# Mutations in a nanobody against a JAB domain protein

The target is a JAB domain-containing protein from Rhizobiaceae.

Target sequence, possibly one domain of the protein: MDNIVLEWQPAKFVLIHLDCLKKMSRYTRGSERDREAGGIFLGNYRGLHTEITAITEPLPLDRRGRFVFDRNDPGHHQAARSAWTRSGRTTTFTGEWHTHPEDVPFPSSVDLGTWAELVKKSVDPLTFIILGWRSNWYGVGHGGRIYPARPVS

Starting nanobody, numbered sequentially rather than by an antibody scheme: QVQLQESGGGSVQPGGSLTLSCAASGYTFSLYNTGWFRQAPGKENEGVAAINAVDGSTTYADSVKGRFTISRDNAKDTVYLRMNSLKPEDTAIYYCASWRRVRGSFGTEVYWGQGTQVTVSS

Structure prediction before any mutation:
Amino acid sequence: MDNIVLEWQPAKFVLIHLDCLKKMSRYTRGSERDREAGGIFLGNYRGLHTEITAITEPLPLDRRGRFVFDRNDPGHHQAARSAWTRSGRTTTFTGEWHTHPEDVPFPSSVDLGTWAELVKKSVDPLTFIILGWRSNWYGVGHGGRIYPARPVS
Amino acid sequence: QVQLQESGGGSVQPGGSLTLSCAASGYTFSLYNTGWFRQAPGKENEGVAAINAVDGSTTYADSVKGRFTISRDNAKDTVYLRMNSLKPEDTAIYYCASWRRVRGSFGTEVYWGQGTQVTVSS
Repeated sequence: MDNIVLEWQPAKFVLIHLDCLKKMSRYTRGSERDREAGGIFLGNYRGLHTEITAITEPLPLDRRGRFVFDRNDPGHHQAARSAWTRSGRTTTFTGEWHTHPEDVPFPSSVDLGTWAELVKKSVDPLTFIILGWRSNWYGVGHGGRIYPARPVS
Repeated sequence: QVQLQESGGGSVQPGGSLTLSCAASGYTFSLYNTGWFRQAPGKENEGVAAINAVDGSTTYADSVKGRFTISRDNAKDTVYLRMNSLKPEDTAIYYCASWRRVRGSFGTEVYWGQGTQVTVSS
């Protein structure tokens, strides 16, 4: 399996399944990049380590534009509930992703504010990815802080 | 105690029109996003149209844009779906729903109605 590993603190990792990366990257190419896209991460925790095994993708009631993705469709939450039930209470919400219309993305103040509120209410680390046209920004939120993360494959 | 009651479903020929209504009670309707979902036989539930509680903006599934119009009357705690230019592929059970995304909260509970049948057949 050809996955990617992020390190966000010494010896603290996120494993992302390759098919998740492939699905997200579709939205940074061709006409698909005309509107921002996004969704949530689904996966499993092992202590402070995270394995991301699935994602959601844009749904019909999400608000999408050139410079905005608002995850409004409740189907994202329903997907997380379904994953929790089907897995016997192991697979759950582990973070979120979206695209920016730029080569090298960086989180906006709105992104950071939204993530801070999510992290405040979560005991587990949350993984955040912004996909740009040529590179991605990676981060992990835990303990009231957002840590930049980097691939270590 | 939360109730969402759909009405206005029925059978029409292709090209026809219907207006669905959904009366809400048991919660503060104006604070919730409200919208319409549909489920055709053998298919998953899908979003059709929504109105955002905060700014009143509307969102439509690509398959219904230009044909369907959602509106909301907060004085009557009612949401409407005006459906024009109906096609056989619009045949489904239509549900109204309300949900509230609290800032910083991933999870939200969705209140659902019981559904109303719309059938478009030649």

All structures and outcomes described here were predicted by a model, and none was measured in an experiment.

## Gly107 to Thr

Changing Gly107 to Thr in the nanobody's CDR3 gave a mutant that ranked better than the starting design. Both residues only grazed the target's His77, so no new contact explained the gain. Glycine leaves a backbone flexible, and the branched threonine may have steadied the loop between binder Phe106 and Thr108, both of which met the target. This mutant became the working design.

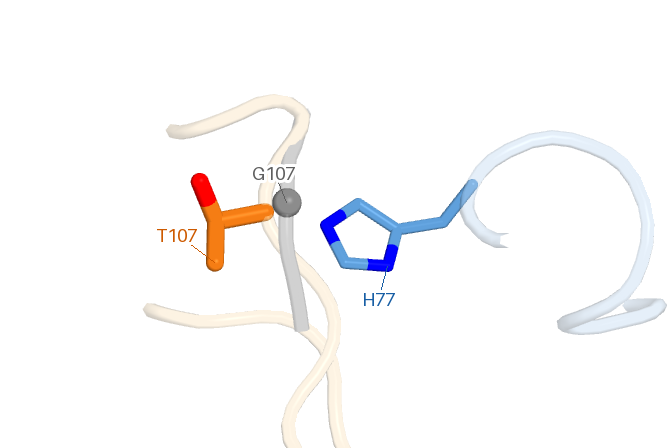
Gly107 to Thr beside target His77, with the old side chain in gray, the new one in orange and target residues in blue. Here and below, any dashes link polar atoms that lie close in one sampled model; the description keeps to bonds found in a majority of the models.

## Asn52 to Phe

Replacing Asn52 with Phe in CDR2 was predicted to weaken binding. The asparagine had made only glancing contact with target Arg63. The phenyl ring lay against target Asn72, and binder Trp99 picked up packing with target Leu61. These added contacts did not account for the decline, although covering a polar residue with a nonpolar ring can carry a cost. The working design kept Asn52.

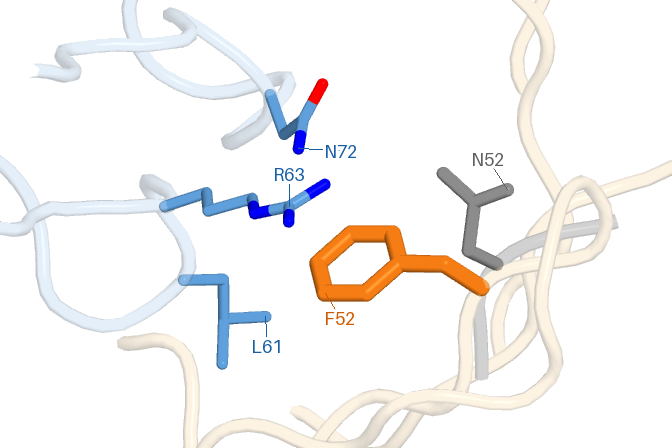
Asn52 to Phe, with target Leu61, Arg63 and Asn72.

## Thr34 to Pro, Asn52 to Phe and Thr107 to Asp

A mutant combining Thr34 to Pro, Asn52 to Phe and Thr107 to Asp ranked about level with the working design. Position 34, in CDR1, had no lasting target contact as either residue, and Asp107 brushed target His77 as threonine had. Phe52 now rested against target Arg63 as well as Asn72, while binder Trp99 again reached target Leu61. The companion mutations may have offset the cost of Phe52, but their shares could not be separated. None was kept.

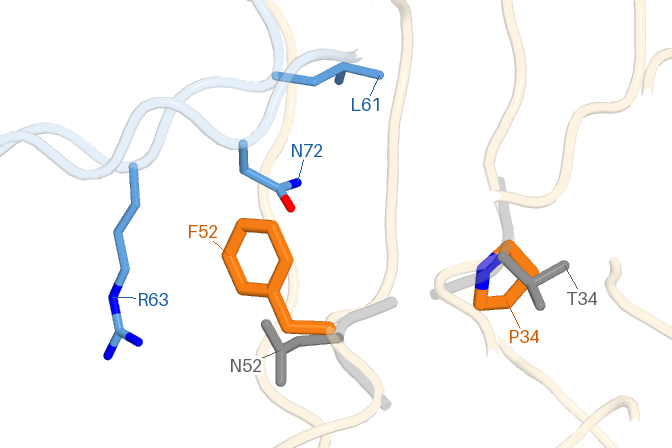
Asn52 to Phe and Thr34 to Pro, with target Leu61, Arg63 and Asn72.

## Thr34 to Pro, Asn52 to Phe and Ser57 to Glu

Together, Thr34 to Pro, Asn52 to Phe and Ser57 to Glu left predicted binding essentially unchanged. Pro34 stayed out of the interface, and Phe52 lay against target Arg63 and Asn72. Glu57, in CDR2, only skimmed Arg63, like the serine before it, despite their opposite charges. Binder Trp99 gained packing with target Leu61 and Asn72, and binder Thr108 with target Pro74. The extra contact brought no net benefit, and the working design stood.

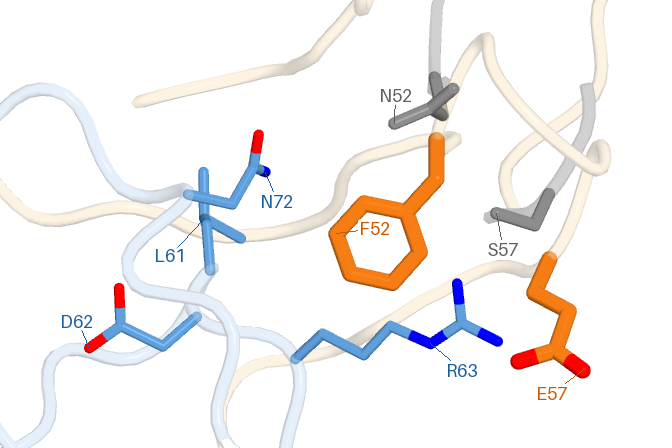
Asn52 to Phe and Ser57 to Glu, with target Leu61, Asp62, Arg63 and Asn72.

## Ala50 to Asp

With Ala50 changed to Asp in CDR2, the nanobody was far less likely to bind, by the model. Alanine had sat against target Leu61, a loop residue also contacted by binder Phe37 and Thr59. The mutant could not be placed on the target with confidence, so its contacts were unknown. A carboxylate pressed against leucine would probably give up water without finding a polar partner. Ala50 was retained.

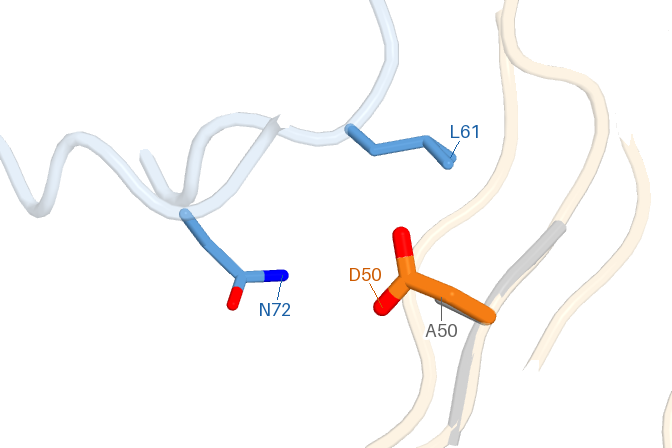
Ala50 to Asp, laid onto the earlier design's pose, with target Leu61 and Asn72.

## Val110 to Ile

Mutating the binder's Val110 to Ile in CDR3 made no real difference to the ranking. Valine had been at the edge of contact with target Pro74 and Gln78. The longer isoleucine packed against Pro74, and binder Trp99 gained contact with target Leu61. Although the two nonpolar side chains suited each other, this edge of the interface apparently offered little reward. The mutation was not adopted.

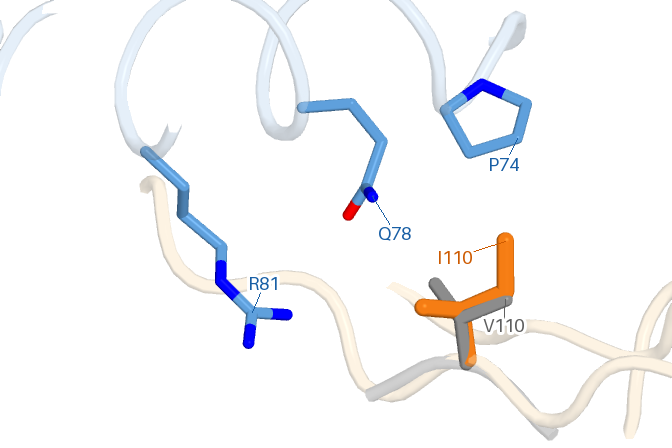
Binder Val110 to Ile, with target Pro74, Gln78 and Arg81.

## Asn52 to Phe, Ser57 to Glu and Thr107 to Asp

The combination of Asn52 to Phe, Ser57 to Glu and Thr107 to Asp came out neither ahead nor behind in the prediction. Phe52 again covered target Arg63 and Asn72, and this time Glu57 formed a salt bridge with Arg63. Asp107 remained at the fringe of target His77, and binder Trp99 added packing with target Leu61. Any benefit from the acids may have been spent offsetting Phe52. The working design did not change.

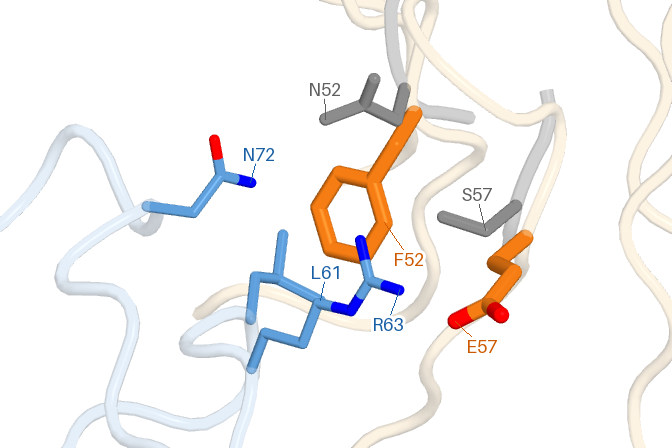
Asn52 to Phe and Ser57 to Glu, with target Leu61, Arg63 and Asn72.

## Ser57 to Glu

On its own, Ser57 to Glu ranked about the same as the working design. Serine had scarcely reached target Arg63, whereas glutamate packed against it and made a salt bridge. That arginine already had a partner in binder Asp55, and a second ion pair may have returned little more than it cost in lost hydration. Ser57 stayed in place.

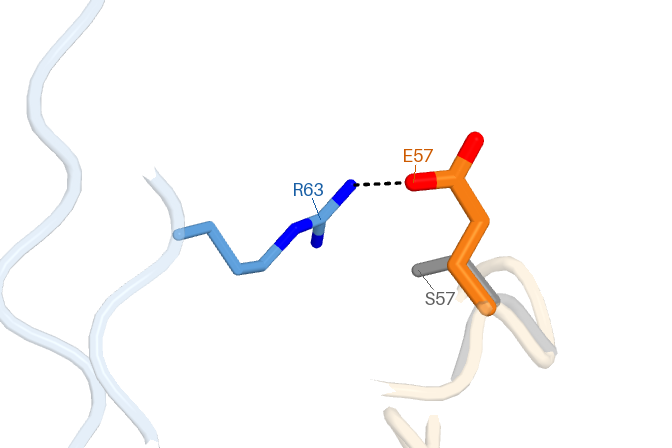
Ser57 to Glu, with target Arg63.

## Asp55 to Glu

Lengthening Asp55 to Glu in CDR2 had no appreciable effect on predicted binding. Aspartate had formed a salt bridge with target Arg63, but glutamate made only a passing contact. The particular geometry of that bridge therefore seemed dispensable, at least while a negative charge remained nearby. The working design kept Asp55.

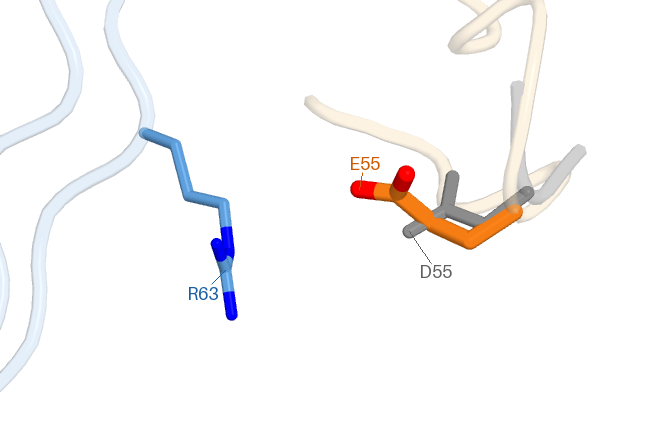
Asp55 to Glu, with target Arg63.

## Val110 to Thr

The mutant with binder Val110 changed to Thr ranked alongside the working design. Threonine has nearly the shape of valine, with a hydroxyl replacing a methyl. It grazed target Pro74 but no longer Gln78, and binder Trp99 gained packing with target Leu61. With both a larger and a more polar residue tolerated, position 110 appeared to contribute little. Valine was kept.

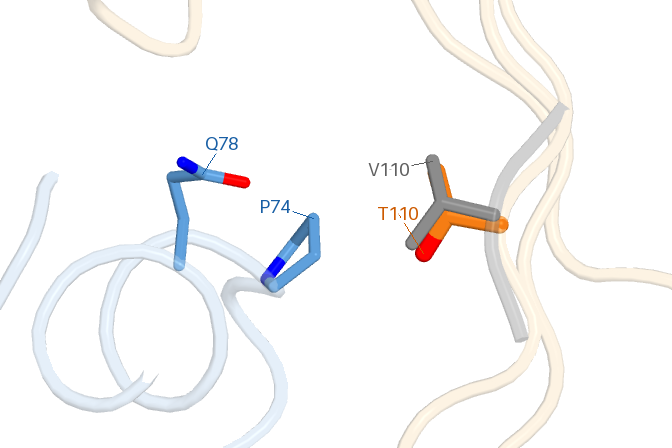
Binder Val110 to Thr, with target Pro74 and Gln78.

## Thr34 to Pro, Ser57 to Glu and Thr107 to Asp

A mutant carrying Thr34 to Pro, Ser57 to Glu and Thr107 to Asp was predicted to bind more tightly. Glu57 lay along target Arg63 and formed a salt bridge with it, and binder Trp99 packed against target Leu61. Pro34 had no stable target contact, and Asp107 only brushed target His77.

The same salt bridge had brought no gain when Glu57 was tested alone, so the improvement seemed to need one or both of the other mutations, perhaps through their effect on loop shape. Each pair from this trio had ranked level when accompanied by Phe52, which was absent here. All three mutations entered the working design.

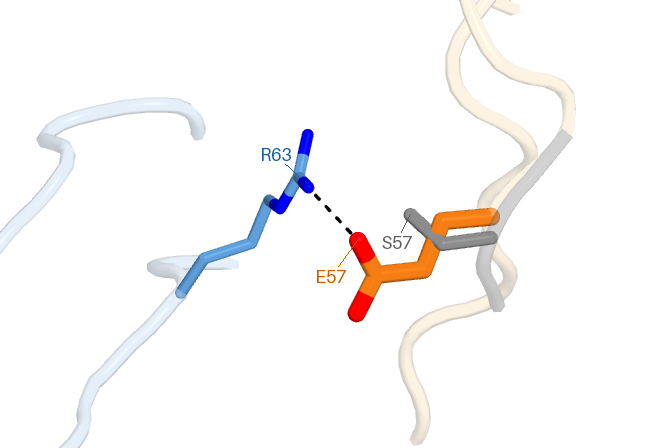
Ser57 to Glu, with target Arg63.

## Asp55 to Glu, Gly104 to Asn and Ser105 to Arg

Introducing Asp55 to Glu, Gly104 to Asn and Ser105 to Arg put the mutant far behind in the prediction. Glu55 lost touch with target Arg63. In CDR3, Gly104 and Ser105 had lightly touched the target helix bearing Glu117, Leu118 and Lys121. Asn104 now pressed on Glu117, and Arg105 lay against Lys121, bringing positive charges together. Binder Thr108 also lost its backbone hydrogen bond to target His77.

Since Glu55 had been tolerated earlier, the CDR3 pair was the likelier cause, through crowding, repulsion or both. All three mutations were discarded.

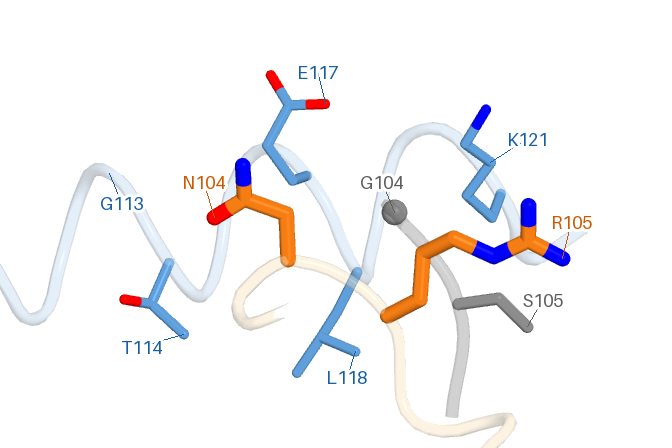
Gly104 to Asn and Ser105 to Arg, with target Gly113, Thr114, Glu117, Leu118 and Lys121.

## Tyr32 to Leu, Asn52 to Phe and Phe106 to Leu

The set of Tyr32 to Leu, Asn52 to Phe and Phe106 to Leu was predicted to strengthen binding. Position 32, in CDR1, made no consistent target contact before or after. In CDR3, Phe106 had packed against target Ile40, Arg71, His77, Ala80 and Phe93. The smaller leucine kept Ile40, His77 and Phe93, so this largely nonpolar site did not appear to require an aromatic ring.

Phe52 spread across target Asp62, Arg63 and Asn72. Binder Thr59 gained a hydrogen bond to the backbone of target Pro60, binder Ala61 packed against that proline, and binder Trp99 added a hydrogen bond to target Asn72. Meanwhile Glu57 lost its packing and salt bridge with Arg63. The nanobody may have settled slightly differently, in a way that accommodated Phe52, but no single mutation could be credited. This mutant became the working design.

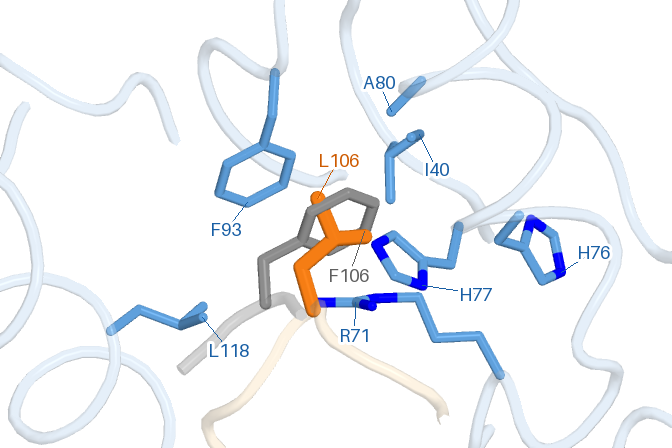
Phe106 to Leu, with target Ile40, Arg71, His76, His77, Ala80, Phe93 and Leu118.

## Phe52 to Ser

Shrinking Phe52 to Ser gave a mutant that ranked worse. Serine kept none of the ring's contacts with target Asp62, Arg63 and Asn72. Binder Thr59 lost its hydrogen bond to target Pro60, and binder Trp99 lost its packing and its new hydrogen bond with Asn72. Glu57 regained the salt bridge to Arg63, but that did not compensate. Phe52, unfavorable when first tried alone, seemed to support its neighbors in this setting, and it was retained.

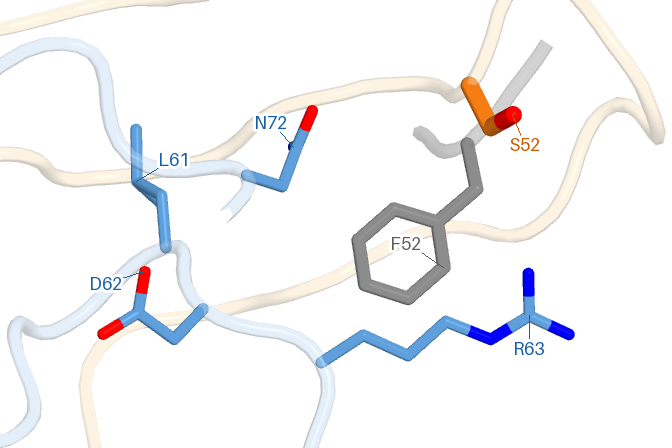
Phe52 to Ser, with target Leu61, Asp62, Arg63 and Asn72.

## Asn33 to Arg, Arg101 to Glu and Ser105 to Gly

After the mutations Asn33 to Arg, Arg101 to Glu and Ser105 to Gly, the nanobody was predicted to bind much more weakly. Arg33, in CDR1, preserved a hydrogen bond to target Asn72, and Gly105, like serine, touched the target only lightly. The sharpest change was at position 101 in CDR3. Arginine had packed along target Asp70, Arg71 and Asn72, with a salt bridge to Asp70 and a hydrogen bond to the backbone of Arg71, despite the latter's positive charge. Glutamate lost these contacts and put a negative charge beside Asp70.

Binder Phe52 also parted from target Asp62, Leu106 from target Ile40, and Gly104 lost a backbone hydrogen bond to target Lys121, although Glu57 bridged to target Arg63 again. The charge reversal was the most plausible cause, but it was not tested alone. The working design was unchanged.

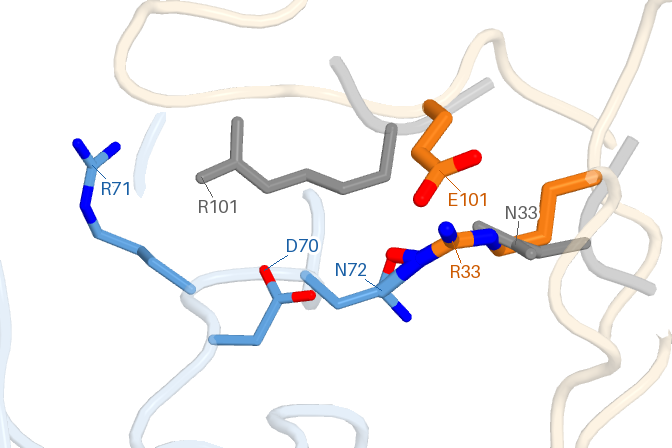
Arg101 to Glu and Asn33 to Arg, with target Asp70, Arg71 and Asn72.

## Asp55 to Arg

Reversing a charge with Asp55 to Arg made the design rank far worse. The salt bridge to target Arg63 disappeared, and the new arginine found no stable partner. Binder Phe52 lost contact with target Asp62, while binder Thr59 and Trp99 lost the hydrogen bonds they had gained to target Pro60 and Asn72. Glutamate had given up the same bridge without penalty, so a bulky positive group near Arg63 was probably the greater problem. Asp55 stayed.

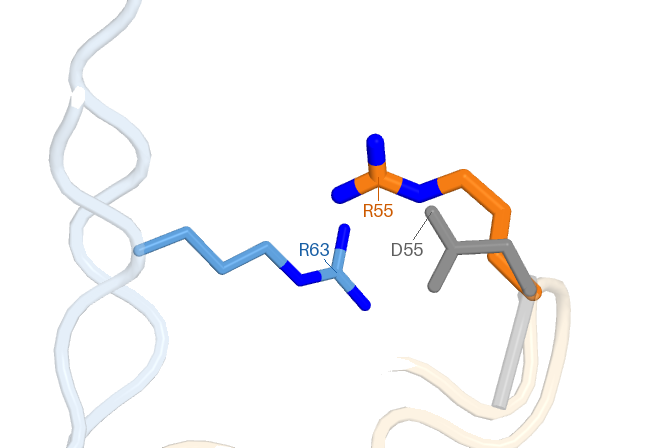
Asp55 to Arg, with target Arg63.

## Ser105 to Leu

Ser105 to Leu made binding less likely, by the model. Serine had grazed target Arg71, Leu118 and Lys121, whereas leucine packed against Lys121. The neighboring Gly104 lost its backbone hydrogen bond to that lysine, and binder Phe52 and Trp99 lost packing with target Asp62 and Asn72, respectively. The added bulk may have displaced the loop, as Arg105 might have done earlier. Serine was kept.

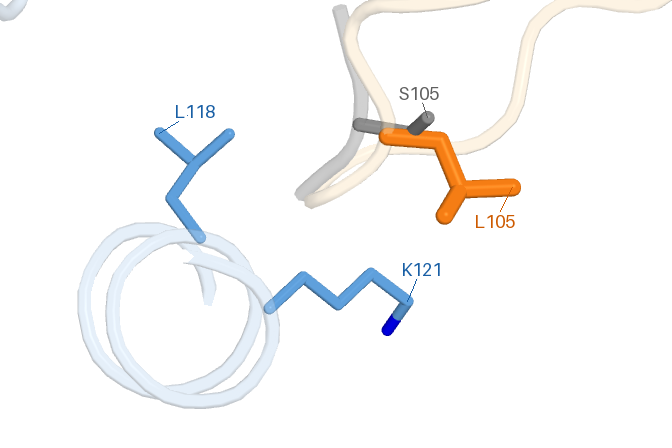
Ser105 to Leu, with target Leu118 and Lys121.

## The best design and what the target wants

The best design carried Tyr32 to Leu, Thr34 to Pro, Asn52 to Phe, Ser57 to Glu, Phe106 to Leu and Gly107 to Asp, the last by way of threonine. It ranked far better than the start, and its interface was predicted with confidence.

Its sequence: QVQLQESGGGSVQPGGSLTLSCAASGYTFSLLNPGWFRQAPGKENEGVAAIFAVDGETTYADSVKGRFTISRDNAKDTVYLRMNSLKPEDTAIYYCASWRRVRGSLDTEVYWGQGTQVTVSS

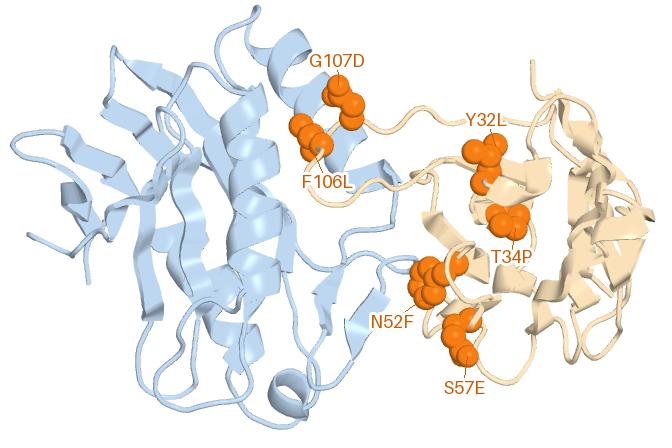
The whole final complex, with the target in pale blue, the binder in pale orange and the side chains that differ from the start as orange spheres.

The predictions favored nonpolar side chains against the target's nonpolar patches. Binder Phe37, Ala50 and Trp99 met target Leu61, with Phe37 and Trp99 also covering Pro74, while leucine at binder position 106 sufficed for the site formed by target Ile40, His77 and Phe93. Phenylalanine at binder position 52 was preferred to serine in the final setting, but was no improvement on asparagine as an early single mutation.

Around this packing, the favored design matched charges and supplied hydrogen bonds. Binder Arg101 and Arg103 paired with target Asp70, and an acid at position 55 faced target Arg63. Binder Asn33 and Trp99 bonded to target Asn72, Thr59 to Pro60, and the backbones of Thr108 and Gly104 to His77 and Lys121, respectively. Small residues at binder positions 104 and 105, preferably the original glycine and serine, seemed to suit the helix bearing Lys121, while position 110 was permissive.

The predictions argued against an acid at binder position 50, a positive charge at 55, bulk at 105 and, less certainly, an acid at 101. Added contacts alone were a poor guide, and the model favored mutants that preserved this core of packing and complementary charge.